# Nanobody side chains against U24-ctenitoxin-Pn1a

The target is U24-ctenitoxin-Pn1a from Trichonephila inaurata madagascariensis.

Target sequence: MVPNCDANGDYMPMQCFQGSKFCSCYDKSGNPITQPSTKLKSCKCMVQKHEAQSKRLIGNFIPQCETDGTYKKTQCNGSTGYCYCVNLMTGEKKGDAKRGMMNC

Starting nanobody, numbered sequentially along the chain: QVQLQESGGGLVQAGGSLRLSCAASGRNLGDMWIGWFRQAPGKEREFVTAIHWSTGSTNYADSVKGRFTISRDNAKNTAYLQMNSLKPEDTAVYYCAGWPSKASRGQPLTLYWGQGTQVTVSS

Predicted structure:
């Protein structure tokens, strides 16, 4: 089984090991972002986080991810102090941002 | 194409230490991660630690950081896992594993497994 690629020839982010329940998140060049895991549900947050970190911009928002690759329910921008709730699978904002800690 | 053989498992009291070995046979380990997973009864196999063969770069699961150390001997094609300050929750079958460090178009991603060695930590 070959790694899955999109129409542009880039690696699809979630790649699974042949004949097993283990998968990892990969970047577009085929380099692993995460260690092999049977609990991986999504790579969307992990890829977004990896890309944000690779820009090395001061104050850049870095998504907070669960170990299964989904988004943490509460996202906070460390540079502004604002937090908001998100959809776990897509990272889409739910409701308004508020300053300070927030339960979602 | 890679064969892995673990050794060094056994019974130890909490707070004790064990050293596991993983002898690898096959060619061209330079682009591979070699490491350890463990499986406790009734649970899924989980990542413990790995070393990238050519660079020596290491990764550890949070549950073992500061207690476990992975190393390698290139001349013997052998990885070692030093397990210190062992806890009863470390009880599991420990599997040596190997996998490519980079996905390549046209090449399957494969995990190679050893047969496993039992580690039992008594309280």
């Amino acid at each position: 089984m070959v790694p899955n690629c999109d129409a542009n020839g880039d690696y699809m982010p979630m790649q699974c090991f042949q004949g097993s329940k283990f998968c990892s998140c990969y970047d577009k060049s085929g380099n692993p972002i995460t260690q092999p895991s049977t609990k991986l549900k999504s790579c969307k947050c992990m890829v977004q986080k990896h890309e944000a970190q690779s820009k090395r911009l001061i104050g850049n928002f870095i998504p907070q991810c669960e170990t299964d690759g989904t988004y943490k329910k509460t996202q906070c921008n460390g540079s502004t102090g604002y937090c908001y709730c998100v959809n776990l699978m897509t990272g889409e904002k739910k409701g308004d941002a508020k300053r300070g800690m927030m339960n979602c | 194409q890679v064969q892995l053989q673990e050794s060094g498992g056994g019974l130890v009291q909490a707070g004790g230490s064990l050293r596991l070995s993983c002898a690898a046979s096959g060619r061209n380990l330079g682009d591979m991660w070699i490491g350890w997973f463990r499986q406790a009864p009734g649970k899924e196999r989980e990542f413990v630690t790995a070393i990238h063969w050519s660079t020596g770069s290491t990764n550890y699961a949070d549950s073992v950081k500061g207690r476990f150390t992975i190393s390698r001997d290139n001349a013997k094609n052998t990885a070692y896992l030093q397990m210190n300050s062992l806890k009863p929750e470390d009880t599991a079958v420990y599997y040596c594993a190997g996998w490519p460090s980079k996905a390549s178009r046209g090449q399957p991603l494969t995990l190679y497994w050893g047969q496993g060695t039992q580690v039992t930590v008594s309280s």

All structures here are computed, so every effect on binding is a prediction rather than a measurement.

## The CDR3 loop

What happens if the starting nanobody, our first reference, takes A103F+S104P in CDR3?

Result: The pair is predicted to be harmless but no improvement, so the reference stays. Binder A103 rests against target Y26 and G30 and shares a backbone hydrogen bond with G30. Phenylalanine keeps all this and also reaches target Y11 and Q15, while proline at 104 gives up a faint touch on Y11. The added contacts bring no net gain.

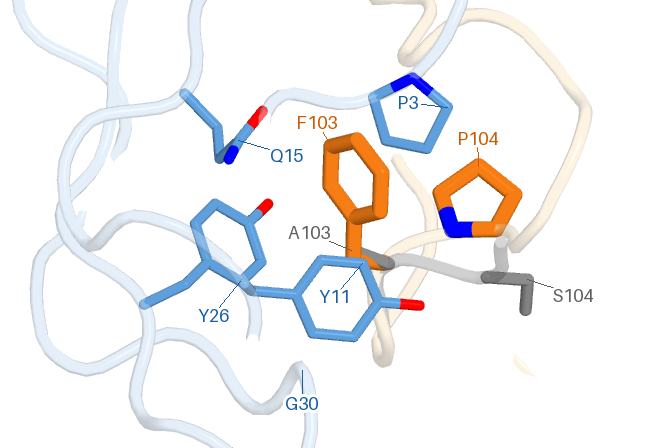
A103F+S104P near target Y11, Q15, Y26 and G30, with old side chains in gray, new ones in orange and target residues in blue. Dashes in these pictures mark polar contacts in a single prediction; the text counts only contacts that most of the models share.

How does S104Y fare on its own?

Result: It too is predicted to be harmless, and it is not kept. The binder's serine only grazes target Y11, and tyrosine finds no lasting partner, suggesting that this side chain contributes little.

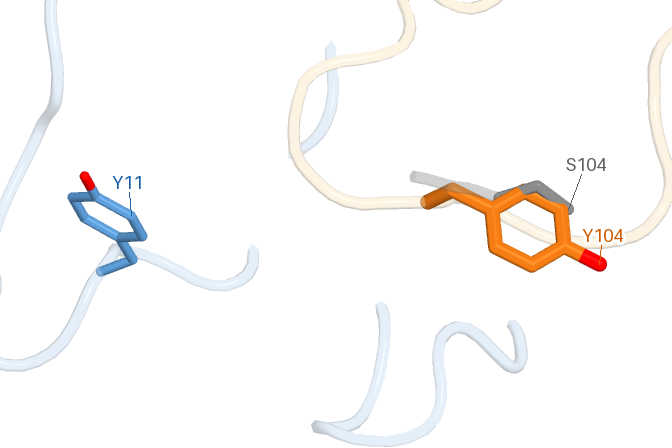
S104Y beside target Y11.

Further along CDR3, what does L111R do?

Result: This edit is predicted to be severely harmful. Binder L111 lies against target F17 and F22, whose aromatic rings suit a nonpolar neighbor. With arginine there, the nanobody cannot be placed on the target with confidence. The cost of burying a charge against those rings is a plausible cause, though there are no reliable new contacts to inspect.

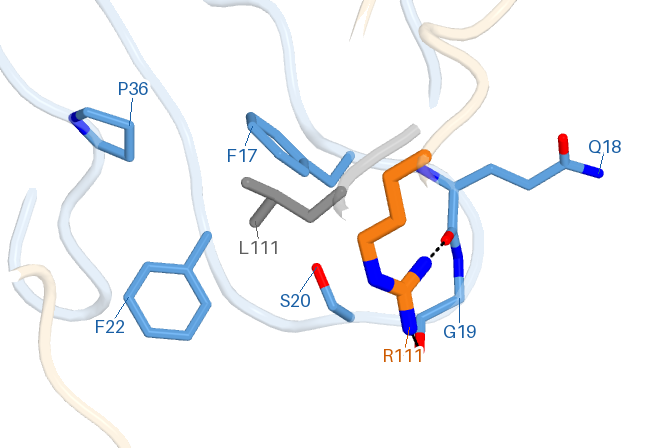
L111R with target F17, Q18, F22 and P36.

Suppose a CDR2 edit accompanies one in CDR3: what comes of N59K+L109T?

Result: The variant is predicted to be very harmful. Binder N59 sits against target Q35, a contact lysine does not hold. Binder L109 touches target Q15, F17 and Y26, whereas the shorter threonine retains only F17 and the backbone hydrogen bond to Q18. Binder R105 picks up target C5, apparently without compensating. Either edit, or both, could be responsible.

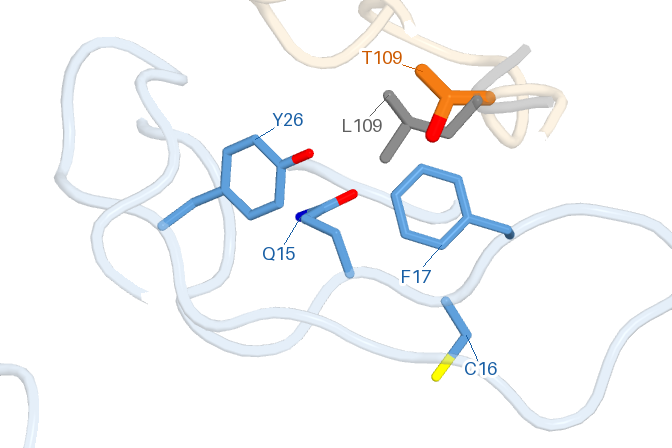
L109T among target Q15, C16, F17 and Y26.

## Around target S29 to P32

What if arginine enters both CDR1 and CDR3, as W33R+K102R?

Result: Together they are predicted to be helpful, and this variant becomes the reference. Binder W33 has no stable contact, and R33 just brushes target P32. Binder K102 skims target S29 through P32, while R102 hydrogen-bonds to the S29 backbone and to N31, against which it also rests. Arginine's broad, donor-rich tip suits such a polar edge. That makes position 102 the likelier source of the gain, but the edits are not tested separately.

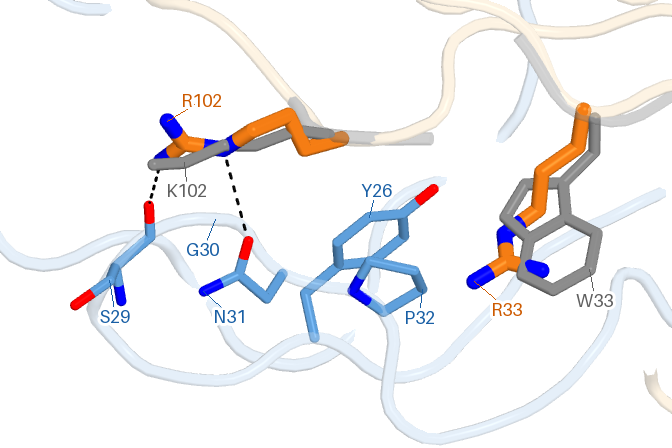
W33R+K102R alongside target S29, G30, N31 and P32.

## The target's N-terminal stretch and aromatic patches

With both arginines carried forward, what is the effect of N59T+R105T?

Result: The prediction is a harmless change, leaving the reference in place. Threonine at binder position 59 keeps only a light touch on target Q35. Binder R105 contacts target V2 and hydrogen-bonds to Y11 and the G9 backbone, and T105 trades these for a bond to the V2 backbone. Binder A103 also loses packing against target Y11 and G30. The original contacts of R105 therefore seem replaceable.

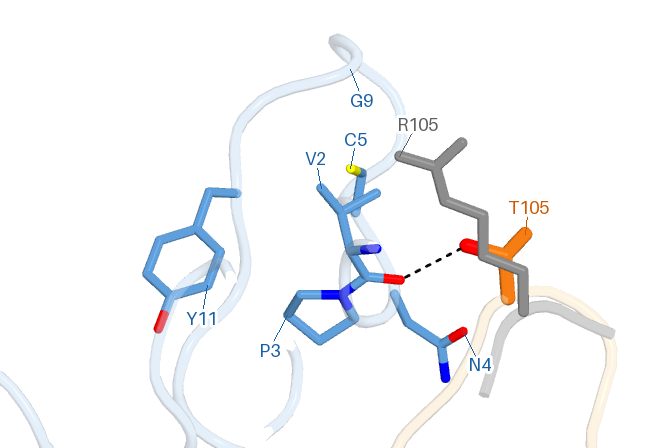
R105T near target V2, G9 and Y11.

How does the interface respond when two CDR3 leucines change, in L109M+L111P?

Result: This combination is predicted to be harmless and is not adopted. Binder M109 holds target F17 and the Q18 backbone bond but lets go of Q15 and Y26. P111 stays on target F17 and exchanges F22 for Q18. Elsewhere, binder R105 loses its bond to target G9, while binder F37, F47 and Y60 gain contacts with target F17, P36 and Q35, respectively. Those gains may offset the losses, and proline, unlike arginine, keeps position 111 nonpolar.

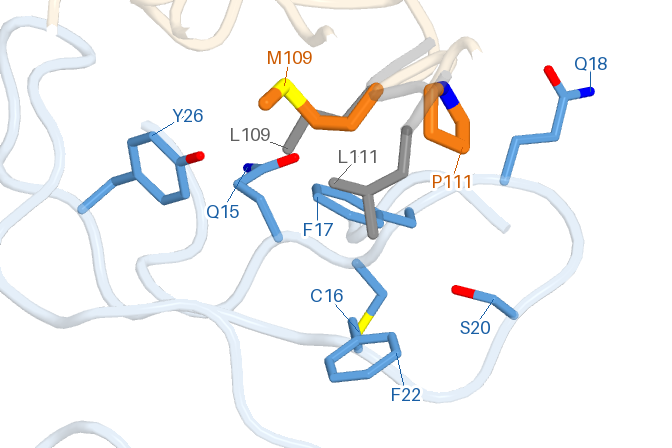
L109M+L111P with target Q15, F17, Q18, F22 and Y26.

What about small polar side chains, with A103S+L109S?

Result: The serines are predicted to be harmless, and the reference is unchanged. Binder S103 keeps alanine's contacts, which in this reference include target Y11, and adds hydrogen bonds to target N4 and Q15. S109 loses Q15 and Y26 but retains F17 and the Q18 bond. The backbone of binder G106 gains a bond to target N4 as that of R105 loses its bond to Y11. New polar contacts may be balancing lost packing.

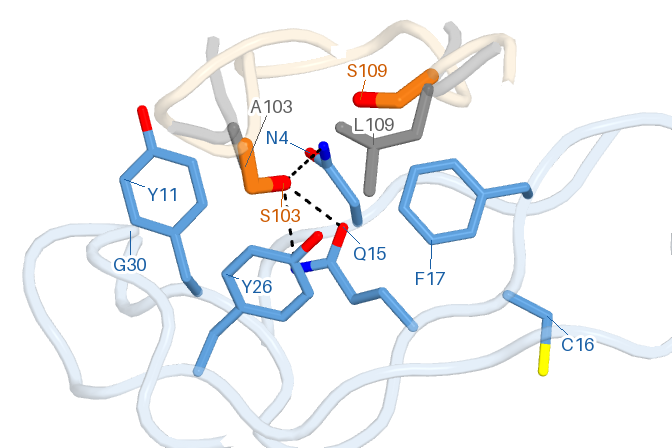
A103S+L109S near target N4, Y11, Q15, F17 and Y26.

Does giving a CDR3 glycine a side chain, through G106L, make a difference?

Result: G106L is predicted to be harmless, with no gain to carry forward. The binder's glycine has no persistent contact, and leucine merely grazes target M1, probably covering too little surface to matter.

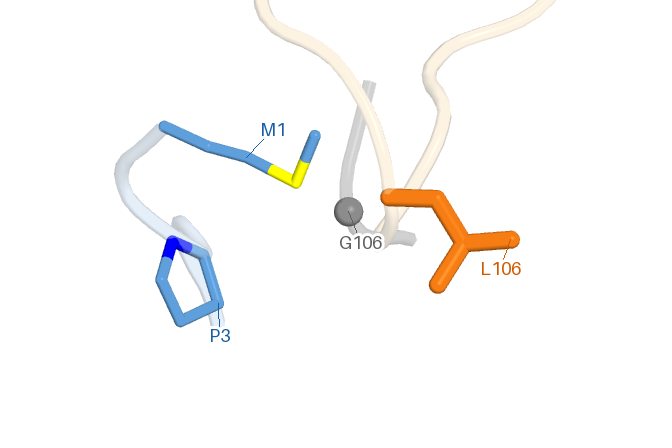
G106L beside target M1 and P3.

And what does the same side chain do nearby, in A103L?

Result: Here leucine is predicted to be helpful, and it joins R33 and R102 in the new reference. Binder L103 preserves alanine's packing against target Y11, Y26 and G30, along with the G30 backbone bond, and extends to P3 and Q15. Its branched, nonpolar side chain probably fills this tyrosine-lined site more fully. Size alone seems insufficient, since phenylalanine, tried with S104P on the starting design, does not engage P3 and brings no gain.

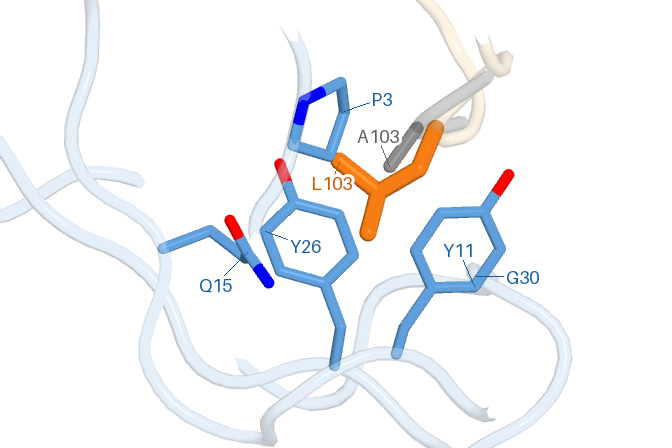
A103L among target P3, Y11, Q15, Y26 and G30.

With L103 in place, how does S104I+L109P compare?

Result: The pair is predicted to be harmful. Binder I104, like serine, hardly meets the target. P109 keeps target F17 and the Q18 backbone bond but loses Q15 and Y26. Although binder P108 settles against target Q18, binder L103 slips off target P3, and R102 and R105 lose their bonds to target S29 and G9. These scattered losses suggest a shifted loop, which cannot be pinned on either edit alone.

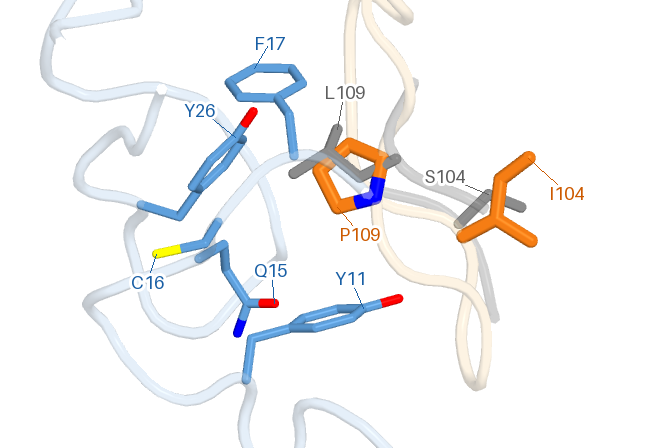
S104I+L109P with target Y11, Q15, F17 and Y26.

What follows from another CDR3 pair, S101Q+L109D?

Result: A harmful effect is predicted here as well. Binder position 101 brushes target P32 with either side chain. D109 keeps target F17 and the Q18 bond but gives up Q15 and Y26. Binder R105 loses its bonds to target G9 and Y11, while binder R33 gains a bond to target Q35 and P108 leans on Q18. A carboxylate is costly to strip of water beside an aromatic ring, so L109D is the likelier cause, though it is not isolated.

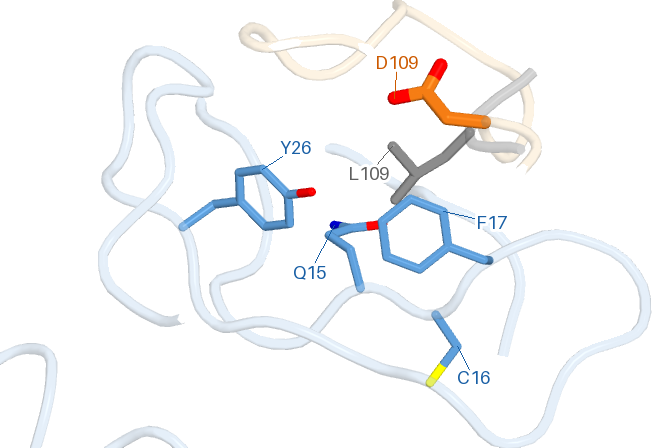
L109D near target Q15, C16, F17 and Y26.

Toward the end of CDR3, where does P108N+L111K lead?

Result: These edits are predicted to be severely harmful. In the reference, binder P108 only skims target M1 and Q18, while L111 sits on F17 and F22. The variant has no dependable modeled placement. P108N may contribute, but the resemblance to L111R suggests that this aromatic patch tolerates a positive charge poorly.

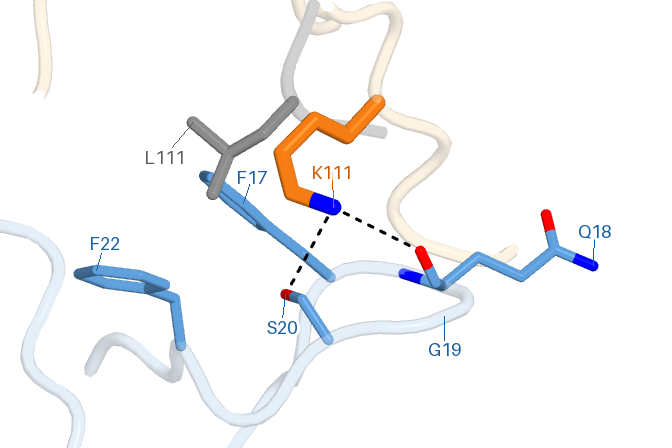
L111K with target F17, Q18, S20 and F22.

Back between the target's tyrosines, how does L103R fare?

Result: Relative to leucine, arginine is predicted to be harmful, so L103 stays. Binder R103 retains target Y11, Y26 and G30, including the backbone bond, but loses P3 and swaps packing against Q15 for a hydrogen bond. Binder N59 also gains a bond to target Q35. The new bonds apparently do not repay the loss of leucine's nonpolar fit.

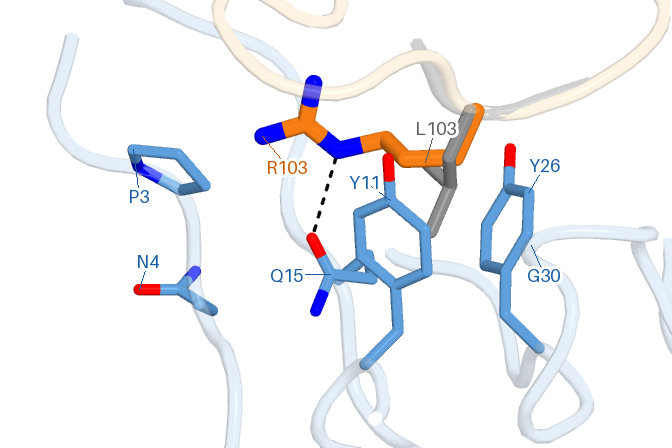
L103R among target P3, Y11, Q15, Y26 and G30.

## Around target P32 and P36

What changes with R102F+G106A in CDR3?

Result: The variant is predicted to be harmless and does not replace the reference. Binder R102, which in this reference bonds only to the target S29 backbone, gives way to a ring lying against N31 and P32. A106 loses glycine's faint touch on target V2, and binder R105 loses its backbone bond to target Y11. Packing may substitute for hydrogen bonding at position 102.

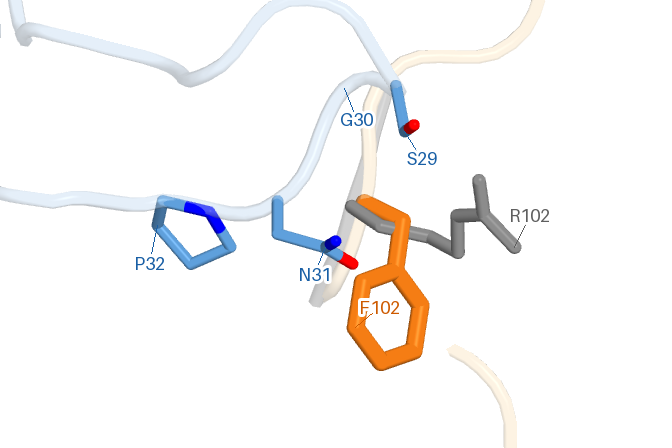
R102F alongside target S29, G30, N31 and P32.

How do the branched aliphatic side chains of W99I+S104V perform?

Result: They are predicted to be harmless, and the reference holds. Binder I99 meets target F17 and P36 just as tryptophan does, and V104 stays as marginal as serine near target P3 and Y11. Binder R33 gains a bond to target Q35. Position 99 may need a nonpolar surface more than an aromatic ring.

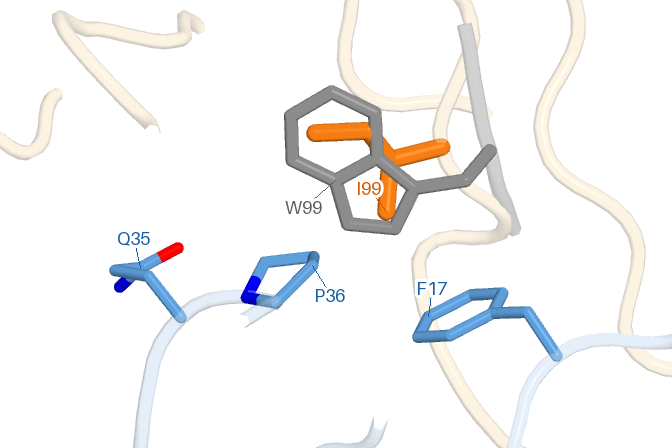
W99I near target F17, Q35 and P36.

In CDR1, what does R33F bring?

Result: This edit is predicted to be harmless and is not retained. Binder R33 only brushes target P32, whereas phenylalanine rests against it. Aromatic rings often pair well with proline, and the contacts do not explain why no gain follows.

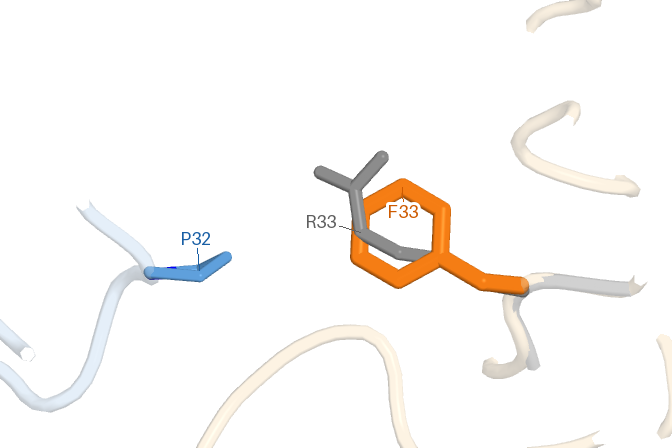
R33F beside target P32.

## The interface as a whole

The best design overall carries W33R+K102R+A103L. It is predicted to be a large improvement on the start, with a confidently modeled interface.

Final sequence: QVQLQESGGGLVQAGGSLRLSCAASGRNLGDMRIGWFRQAPGKEREFVTAIHWSTGSTNYADSVKGRFTISRDNAKNTAYLQMNSLKPEDTAVYYCAGWPSRLSRGQPLTLYWGQGTQVTVSS

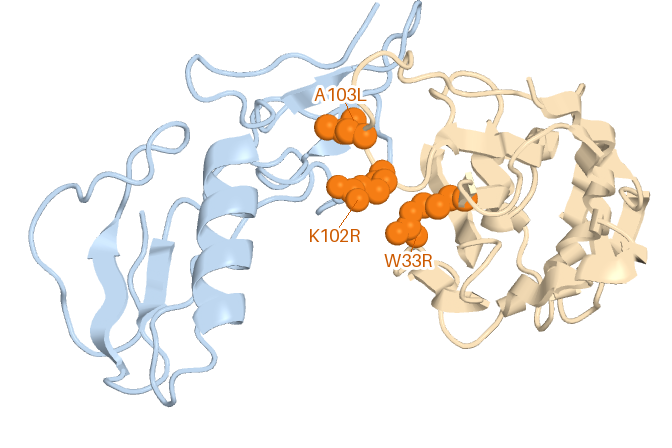
The whole final complex, with the target in pale blue, the binder in pale orange and the side chains of W33R+K102R+A103L as orange spheres.

The predictions favor a binder that covers target F17, F22 and P36 with largely nonpolar surface. Binder W99, L109 and L111 do this alongside framework F37, R45 and W113. Around them, binder F47 and N59 meet target Q35, while binder E44 and T110 hydrogen-bond to target T38 and Q18.

CDR3 is fastened by backbone bonds from position 103 to target G30 and from 109 to target Q18. At 103, the clearest single-edit gain, the predictions favor leucine, which spans target P3, Y11, Q15 and Y26. Leucine is also the safest choice at 109, as the only residue tried there that reaches Q15 and Y26, although methionine and serine are tolerated in pairs. Arginines at 33 and 102 help together, yet phenylalanine appears acceptable at either, so neither charge looks essential by itself. Larger side chains at 104 and 106 show no benefit.

Above all, the predictions favor keeping positive charge away from binder position 111. They also disfavor arginine at 103 and, less certainly because each comes with another edit, threonine, proline or aspartate at 109.